# Designing a minibinder against a Nostocales DUF4351 domain

The target is the DUF4351 domain-containing protein from Nostocales.

Target sequence: MRLAPLYQEDRERARQEGIQEGLKQGVQQGLQQGEQQLILRLLNRRLGEVEISLTEQIKRLSIEQLESLGEALLDFVTVADLEAWLSQHKDTTNQ

Starting binder, 83 residues: SMTFAEFLRRFAREAIRQGVTPEQFSEIVDRLVERSGDPLLELFDSDGELVGDEETAEEIRAILRELGFDALADAIEREFLNQ

The two are predicted to dock like this:
């Protein structure tokens, strides 16, 4: 009659592994979404309303690219600066 | 020292730690940018390094504390104490 403890132990281990992986993915998604929201709001303040096509490109950036964009935006003057930055980083977005 | 990239990361991480909903987060971002304006960006130089305008930093820390981001405000304060 010890079959139930062994079965439950295997299920508990699988559940714990799934929970840990889900938390990692949620944190990464949360970081990306949080950083892009703040960056997009700052870009809108600094450059005015940014076209949806540019906004969609920003939403595809990795966390590292978003952080690089955040530092670059400190020097942006016009939307052309954003366009140039995105064009320059297009080759590395899929990395 | 804290760069603007580190500020972005800590801001997003703090929101995750507090468990804010997407709607709450959107409002927090709006309020931060609206209330802080250009002074937030003026805390950092062109290399993204935190510069030492203490009056501006105090204003930004106060806004962060009002938004519930005390840990981030403390981190900024600590950076100025180390300068």
């Amino acid at each position: 009659m010890r079959l139930a403890p062994l079965y439950q132990e295997d299920r508990e281990r699988a559940r714990q592994e799934g929970i840990q992986e889900g938390l990692k993915q949620g944190v990464q998604q949360g970081l990306q979404q949080g950083e892009q929201q703040l960056i997009l709001r700052l870009l809108n303040r600094r450059l005015g309303e940014v076209e949806i096509s540019l906004t969609e490109q920003i939403k595809r950036l990795s966390i590292e690219q978003l952080e690089s964009l955040g530092e670059a935006l400190l020097d942006f003057v016009t939307v052309a600066d954003l366009e140039a930055w995105l064009s320059q980083h297009k080759d590395t977005t899929n990395q | 020292s804290m760069t603007f990239a580190e500020f972005l990361r800590r801001f997003a991480r703090e929101a995750i730690r507090q468990g804010v909903t997407p709607e709450q987060f959107s409002e927090i971002v709006d309020r931060l940018v609206e209330r802080s304006g250009d002074p937030l960006l003026e805390l950092f130089d062109s290399d993204g390094e935190l510069v030492g305008d203490e009056e501006t930093a105090e204003e930004i820390r106060a806004i962060l504390r009002e938004l519930g981001f005390d840990a981030l405000a403390d981190a900024i304060e600590r950076e100025f104490l180390n300068q």

The structures here are predicted, and each verdict on binding is computed from how the predicted interface rates; nothing was measured.

## Round 1: A12I and L41T

The parent here is the starting design. A12 is on the binder's helix 1, against the target's L31 and G34. L41, on helix 3, reaches L42, R46, L73 and L74 of the target. The first swap enlarges an apolar side chain; the second replaces a larger apolar one with a small polar one.

Predicted affinity falls sharply, and the parent stays. I12 keeps L31 and G34 and adds E35, but T41 holds only L74, and the binder's L8 and F11 lose contacts too. The shrunken, more polar residue 41 probably contributes, though the pair can't be separated.

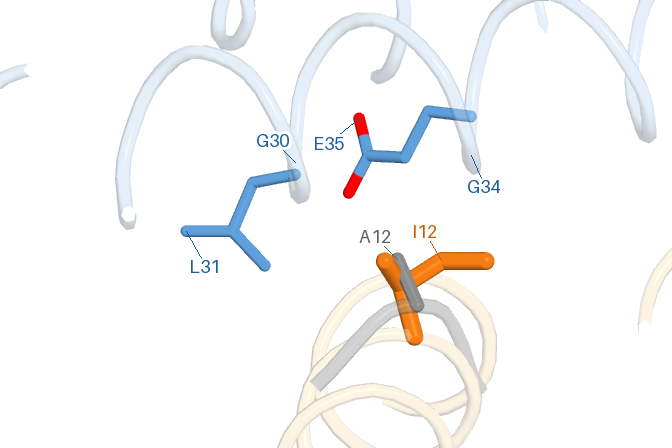
Close-up of A12I, with the old side chain in gray, the new one in orange and the target's G30, L31, G34 and E35 in blue. Throughout, dashed lines are the polar contacts of just the one model drawn; the text follows the consensus of the predictions, so the two can differ.

## Round 2: F4M and A12V

F4 opens helix 1 and covers the target's L42, G70, E71 and L74. A12 is the same small residue as before, against L31 and G34. One swap trades an aromatic ring for a flexible chain; the other adds modest apolar bulk.

Predicted affinity rises, and the double variant becomes the parent. M4 keeps only E71 and L74, while V12 holds L31 and G34 and adds E35. Elsewhere, the binder's R9 gains L31 and F44 gains L74, while L8 loses E35 and L41 loses L73. Better apolar filling at residue 12 is a plausible reason, but neither swap is tested alone.

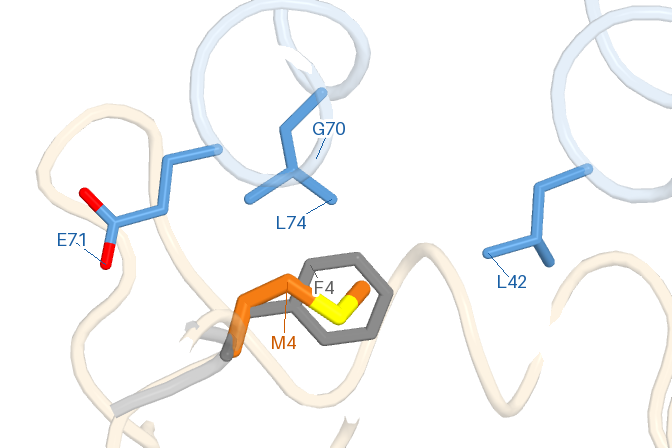
Close-up of F4M beside the target's L42, G70, E71 and L74.

## Round 3: V12T and E34D

V12 now touches the target's L31, G34 and E35. E34, near the end of helix 2, has only slight contact with R41. Threonine is close to valine in size but carries a hydroxyl; aspartate keeps glutamate's charge on a shorter chain.

The result is a steep drop in predicted affinity, so V12 and E34 remain. T12 touches the same three residues, and D34 even gains a hydrogen bond from its backbone to R45. Yet R9 loses L31, F11 loses L38 and L41 loses R46. A polar group in an apolar spot may be part of the cost.

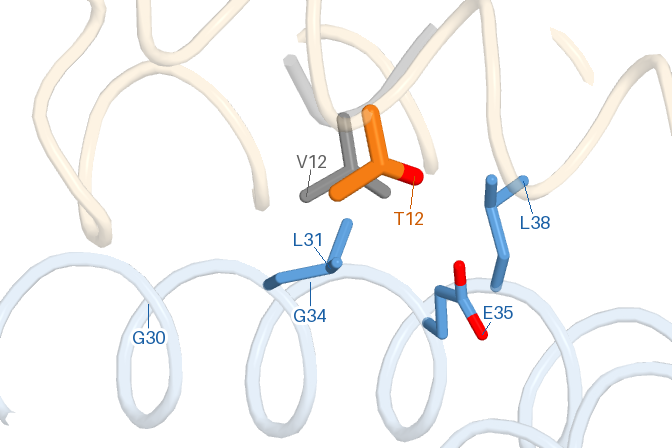
Close-up of V12T with the target's G30, L31, G34, E35 and L38.

## Round 4: V12S and E34Q

The same two binder positions change again, from the same parent. Serine is smaller than valine and polar. Glutamine is about the size of glutamate but has no charge, at a position that only grazes the target's R41.

Once more predicted affinity falls far, and the parent is unchanged. S12 keeps L31 but loses G34 and E35, Q34 shifts its slight contact to R45, and R9 again loses L31. The loss of apolar bulk at residue 12 fits the result, with the share due to E34Q unknown.

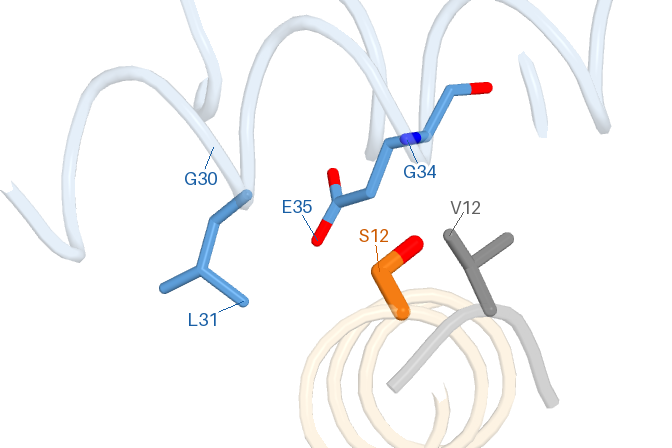
Close-up of V12S with the target's G30, L31, G34 and E35.

## Round 5: A5E and F11Y

A5 lies on helix 1 against the target's E67 and E71, and its backbone hydrogen-bonds to E71. F11, farther along the helix, sits on L38. The swaps bring in a longer, negatively charged side chain at one site and add a hydroxyl to the ring at the other.

Predicted affinity drops a long way, and the model no longer places the binder with confidence, so there are no new contacts to interpret. The parent is kept. An acid set beside two target glutamates should be repelled, which is the likeliest problem, though F11Y may add to it.

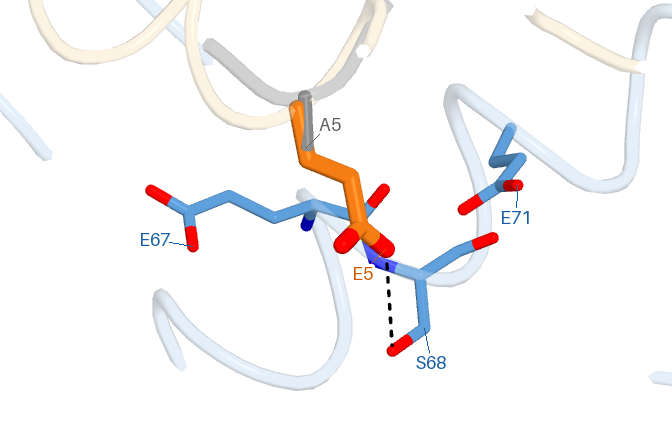
Close-up of A5E near the target's E67, S68 and E71.

## Round 6: M4F and F25Y

M4 touches the target's E71 and L74. F25, on helix 2, rests against G34 and Q37. This round puts phenylalanine back at residue 4 while giving residue 25 a hydroxyl.

Predicted affinity holds about level, which is not enough to displace the parent. F4 regains L42 and G70 and keeps L74, but loses E71. Y25 keeps both its neighbors, and its side chain adds a hydrogen bond to the backbone of G34. Against that, L41 loses L42 and F44 loses L74. These gains and losses may roughly cancel.

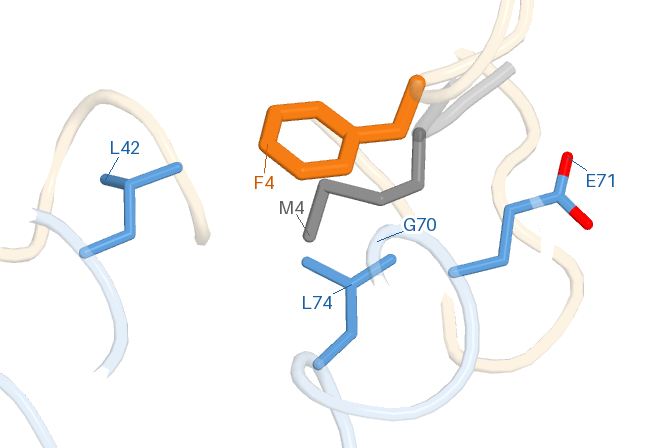
Close-up of M4F with the target's L42, G70, E71 and L74.

## Round 7: R13E and P22Q

R13, on helix 1, only grazes the target's V27 and L31. P22, at the start of helix 2, has no steady contact with the target. The first swap reverses a charge; the second replaces a rigid residue with a polar, flexible one.

Predicted affinity rises, and both swaps carry forward in a new parent. The new contacts are slight: E13 brushes L31, and Q22 brushes Q33 and Q37. They do little to explain the gain, and the two swaps can't be told apart.

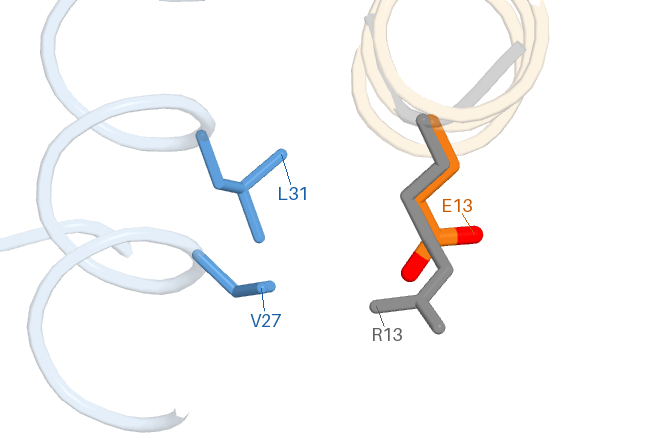
Close-up of R13E near the target's V27 and L31.

## Round 8: F11H and V12R

Two neighbors on helix 1 change together. F11 covers the target's L38, and V12 touches L31, G34 and E35. Histidine is a smaller, more polar ring; arginine is long and positively charged.

Predicted affinity falls heavily, and confidence in the binder's placement goes with it. The parent stands. Both swaps put polar groups where apolar side chains had met the target, which probably weakens the contact there, but the round can't say which one matters more.

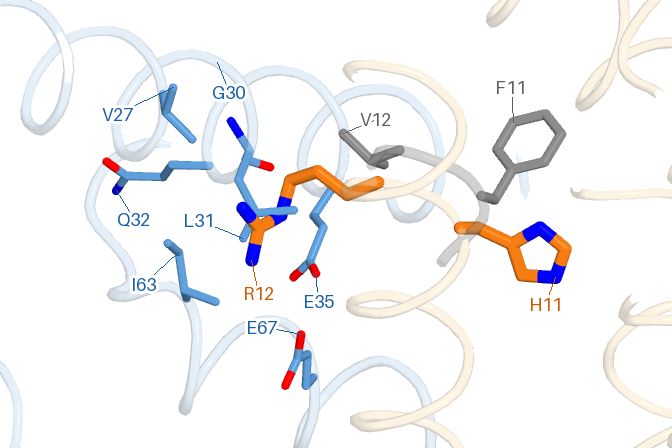
Close-up of F11H and V12R, the variant laid onto the parent's pose, with the target's V27, G30, L31, Q32, E35, I63 and E67.

## Round 9: L41F and G48F

L41, on helix 3, now touches the target's L42 and L74. G48, in the loop that follows, lightly meets E71 and L74. Both positions receive a large aromatic ring.

Predicted affinity barely moves, and the parent is retained. F41 spreads over L42, R45, R46, L73 and L74, whereas F48 has no steady contact. The binder's T3 and the backbone of M4 gain hydrogen bonds to E71, and S46 gains one to D75, though M4's side chain no longer rests on E71. Why so many added contacts bring no predicted benefit isn't clear from the model.

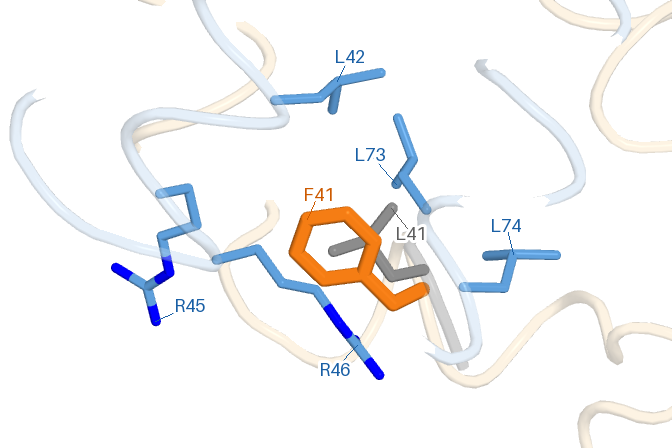
Close-up of L41F with the target's L42, R45, R46, L73 and L74.

## Round 10: I16V and D30H

I16, toward the end of helix 1, sits on the target's G30. D30, on helix 2, forms a salt bridge with R41. Valine is slightly smaller than isoleucine, while histidine gives up aspartate's negative charge.

Predicted affinity takes a large fall, and the parent remains. V16 leaves G30 for a slight touch on L23. H30 still hydrogen-bonds to R41 and rests against it, but the salt bridge is gone. E13 gains L31, while L41 loses L42. Losing a charge that pairs with arginine is a reasonable suspect, alongside the smaller residue 16.

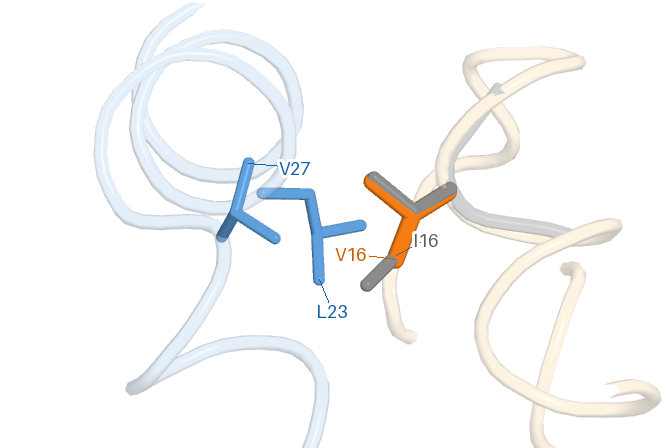
Close-up of I16V, the parent laid onto the variant's pose, with the target's L23 and V27.

## Round 11: V33Q and D47V

V33, on helix 2, nestles against the target's R41, L42 and R45. D47, in the loop after helix 3, lightly touches E71. One swap makes an apolar residue polar, and the other does the reverse.

Predicted affinity again falls far, with no reliable placement of the binder, and the parent holds. Glutamine's polar end is a poor match for L42, so V33Q may be the heavier loss, but D47V changes at the same time.

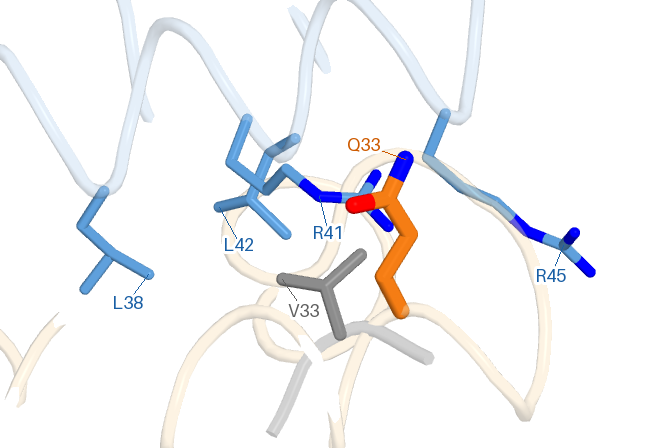
Close-up of V33Q, the variant laid onto the parent's pose, with the target's L38, R41, L42 and R45.

## Round 12: L8F and D47N

L8 is on helix 1, between M4 and F11 in sequence, and covers the target's L38 and I39. D47 is the loop residue that grazes E71. The swaps exchange leucine for a bulkier ring and remove aspartate's charge.

Predicted affinity declines sharply, so the parent is unchanged. F8 keeps L38 and I39 and adds L42, and N47 still grazes E71. M4 gains G70, F25 gains L38, and Q22's backbone gains a hydrogen bond to Q37. However, F11 loses L38 and F44 loses L74. The larger ring may crowd its neighbors, although D47N is a possible contributor.

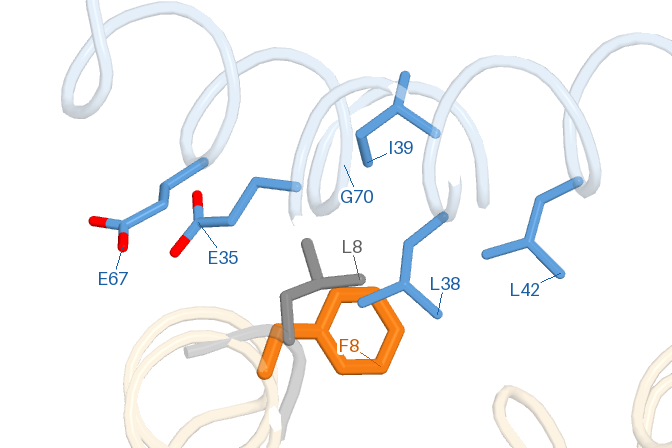
Close-up of L8F with the target's E35, L38, I39, L42, E67 and G70.

## Round 13: L8A and R9Y

L8 again starts on the target's L38 and I39. Beside it, R9 touches L31 and E67 and forms a salt bridge with E67. Alanine removes most of the leucine side chain, and tyrosine replaces a positive charge with a neutral ring.

A large fall in predicted affinity follows, and neither swap is kept. A8 only brushes E35 and L38. Y9 retains L31 but has neither contact nor salt bridge with E67. M4 loses E71 and F11 loses L38 as well. Lost apolar bulk and a lost charge pair both fit the outcome.

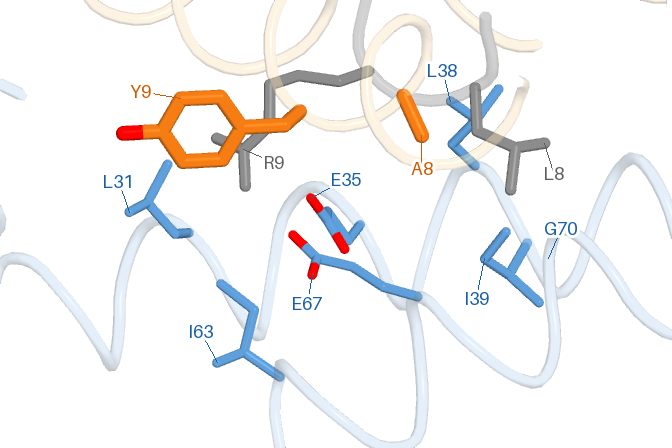
Close-up of L8A and R9Y with the target's L31, E35, L38, I39, I63, E67 and G70.

## Round 14: M4L and V12P

M4 touches the target's E71 and L74, and V12 touches L31, G34 and E35. Leucine is another apolar residue, branched where methionine is not. Proline goes into the body of helix 1.

Predicted affinity plunges, the binder's position becomes uncertain, and the parent survives. Proline tends to break helices, which makes V12P the likelier cause. That leaves M4L without a fair test.

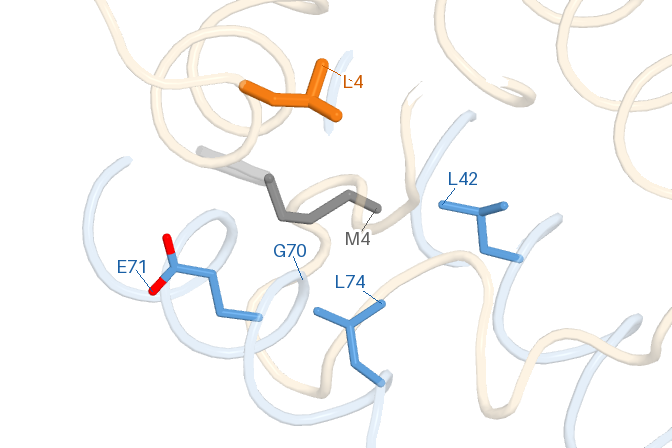
Close-up of M4L, the variant laid onto the parent's pose, with the target's L42, G70, E71 and L74.

## Round 15: A5L and L8V

A5 sits on the target's E67 and E71, with its backbone hydrogen-bonded to E71. L8 covers L38 and I39. One swap enlarges an apolar side chain, and the other trims one.

Predicted affinity falls steeply; the parent keeps its place. L5 still touches both glutamates, but the backbone hydrogen bond is lost. V8 holds L38 and picks up E35 in place of I39, while L41 and F44 both lose L74. Extra bulk at residue 5 may push the helix away from its best fit, with L8V possibly adding to the loss.

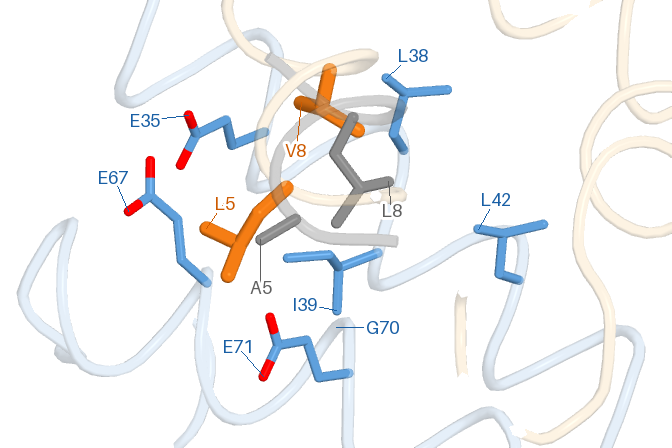
Close-up of A5L and L8V with the target's E35, L38, I39, L42, E67, G70 and E71.

## Round 16: I16L and G48K

I16 rests on the target's G30, and the loop residue G48 grazes E71 and L74. Leucine has isoleucine's size with a different branching. Lysine brings a long, positive side chain close to target acids.

Predicted affinity drops markedly, and the parent stays. This is despite L16 touching G30 and L31, and K48 resting on E71 and L74 with a salt bridge to D75. T3 also gains a hydrogen bond to E71, M4 gains G70 and L8 gains E35. The contacts don't explain the fall.

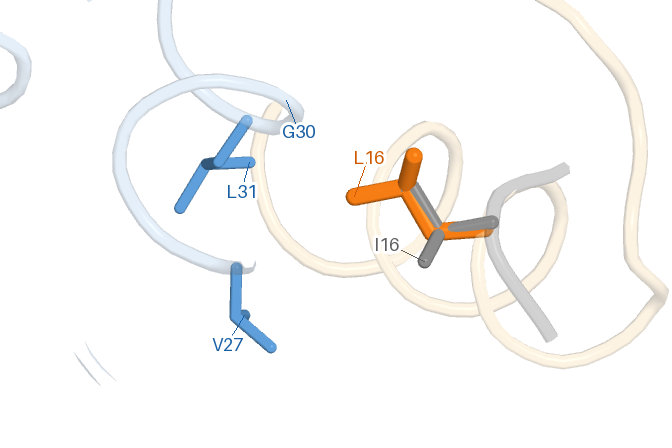
Close-up of I16L with the target's V27, G30 and L31.

## Round 17: F11L and E34Y

F11 covers the target's L38, and E34 lightly touches R41. Leucine stays apolar but gives up the ring; tyrosine replaces a small acid with a large neutral aromatic.

Predicted affinity falls far below the parent's, and both swaps are dropped. L11 only brushes L38, and Y34 moves its slight contact to R45. D38 gains contact with R45, but L8 loses I39 and L41 loses L74. The weaker cover over L38 is a likely factor, with E34Y's part unresolved.

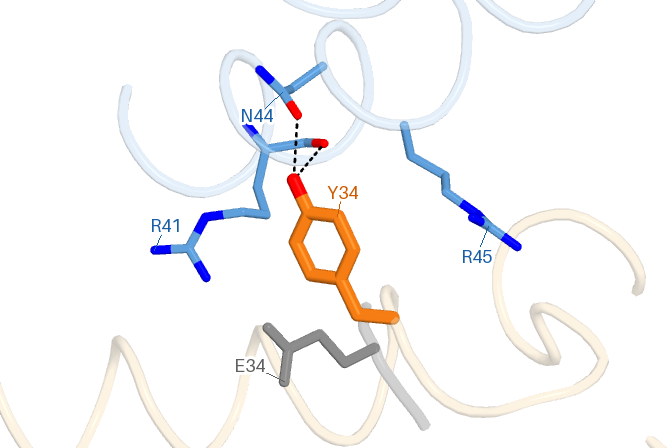
Close-up of E34Y with the target's R41, N44 and R45.

## The design that remains

The best design is the parent from round 7, which differs from the start by F4M, A12V, R13E and P22Q. Its predicted affinity is far above the starting design's.

Final binder: SMTMAEFLRRFVEEAIRQGVTQEQFSEIVDRLVERSGDPLLELFDSDGELVGDEETAEEIRAILRELGFDALADAIEREFLNQ

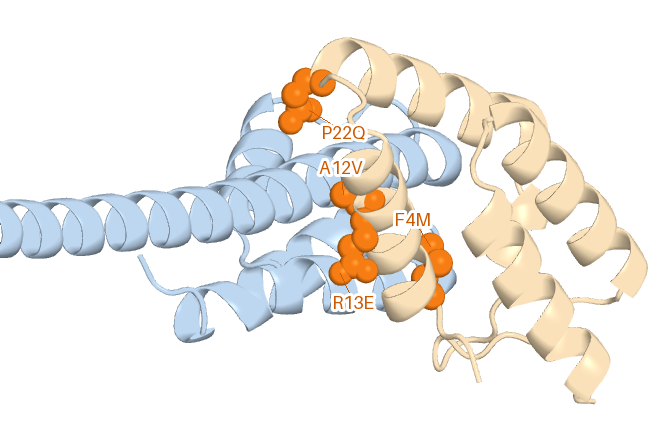
The whole final complex, with the target in pale blue, the binder in pale orange and the side chains that differ from the start as orange spheres.

## What this target wants from a binder

The predictions favor an apolar face on helix 1, set against the target's L31, G34, L38 and I39. Residue 12 does best as valine: threonine, serine, arginine and proline all fare much worse, each alongside another swap. Leucine at residue 8, phenylalanine at 11 and isoleucine at 16 also outlast every alternative tried, even apolar ones, so fit seems to matter as well as polarity. On helix 2, V33 belongs to the same pattern, though only glutamine was tried there.

Some positions look more forgiving. Residue 4 takes methionine or phenylalanine, residue 25 phenylalanine or tyrosine, and residue 41 leucine or phenylalanine, with little predicted difference in the paired swaps that tested them.

Charge should complement the target. R9 pairs with E67, D30 with R41 and D38 with R45. Swaps that remove the first two come with large predicted losses, always in company; D38 was never changed. Residue 5 is best kept small beside E67 and E71, where both glutamate and leucine fare badly. E34 and D47 touch the target only lightly, yet every round that changes either one loses, so they are best left alone until tested singly.

Avoid polar groups on the apolar face, acids facing E67 and E71, and proline within helix 1. Be wary, too, of judging a swap by added contacts alone: L41F with G48F gains several for no predicted benefit, and I16L with G48K gains several and falls. The helpful pair R13E and P22Q shows the reverse, a predicted gain with hardly any new contact. Because every round changes two residues, single swaps would be the best next test of these lessons.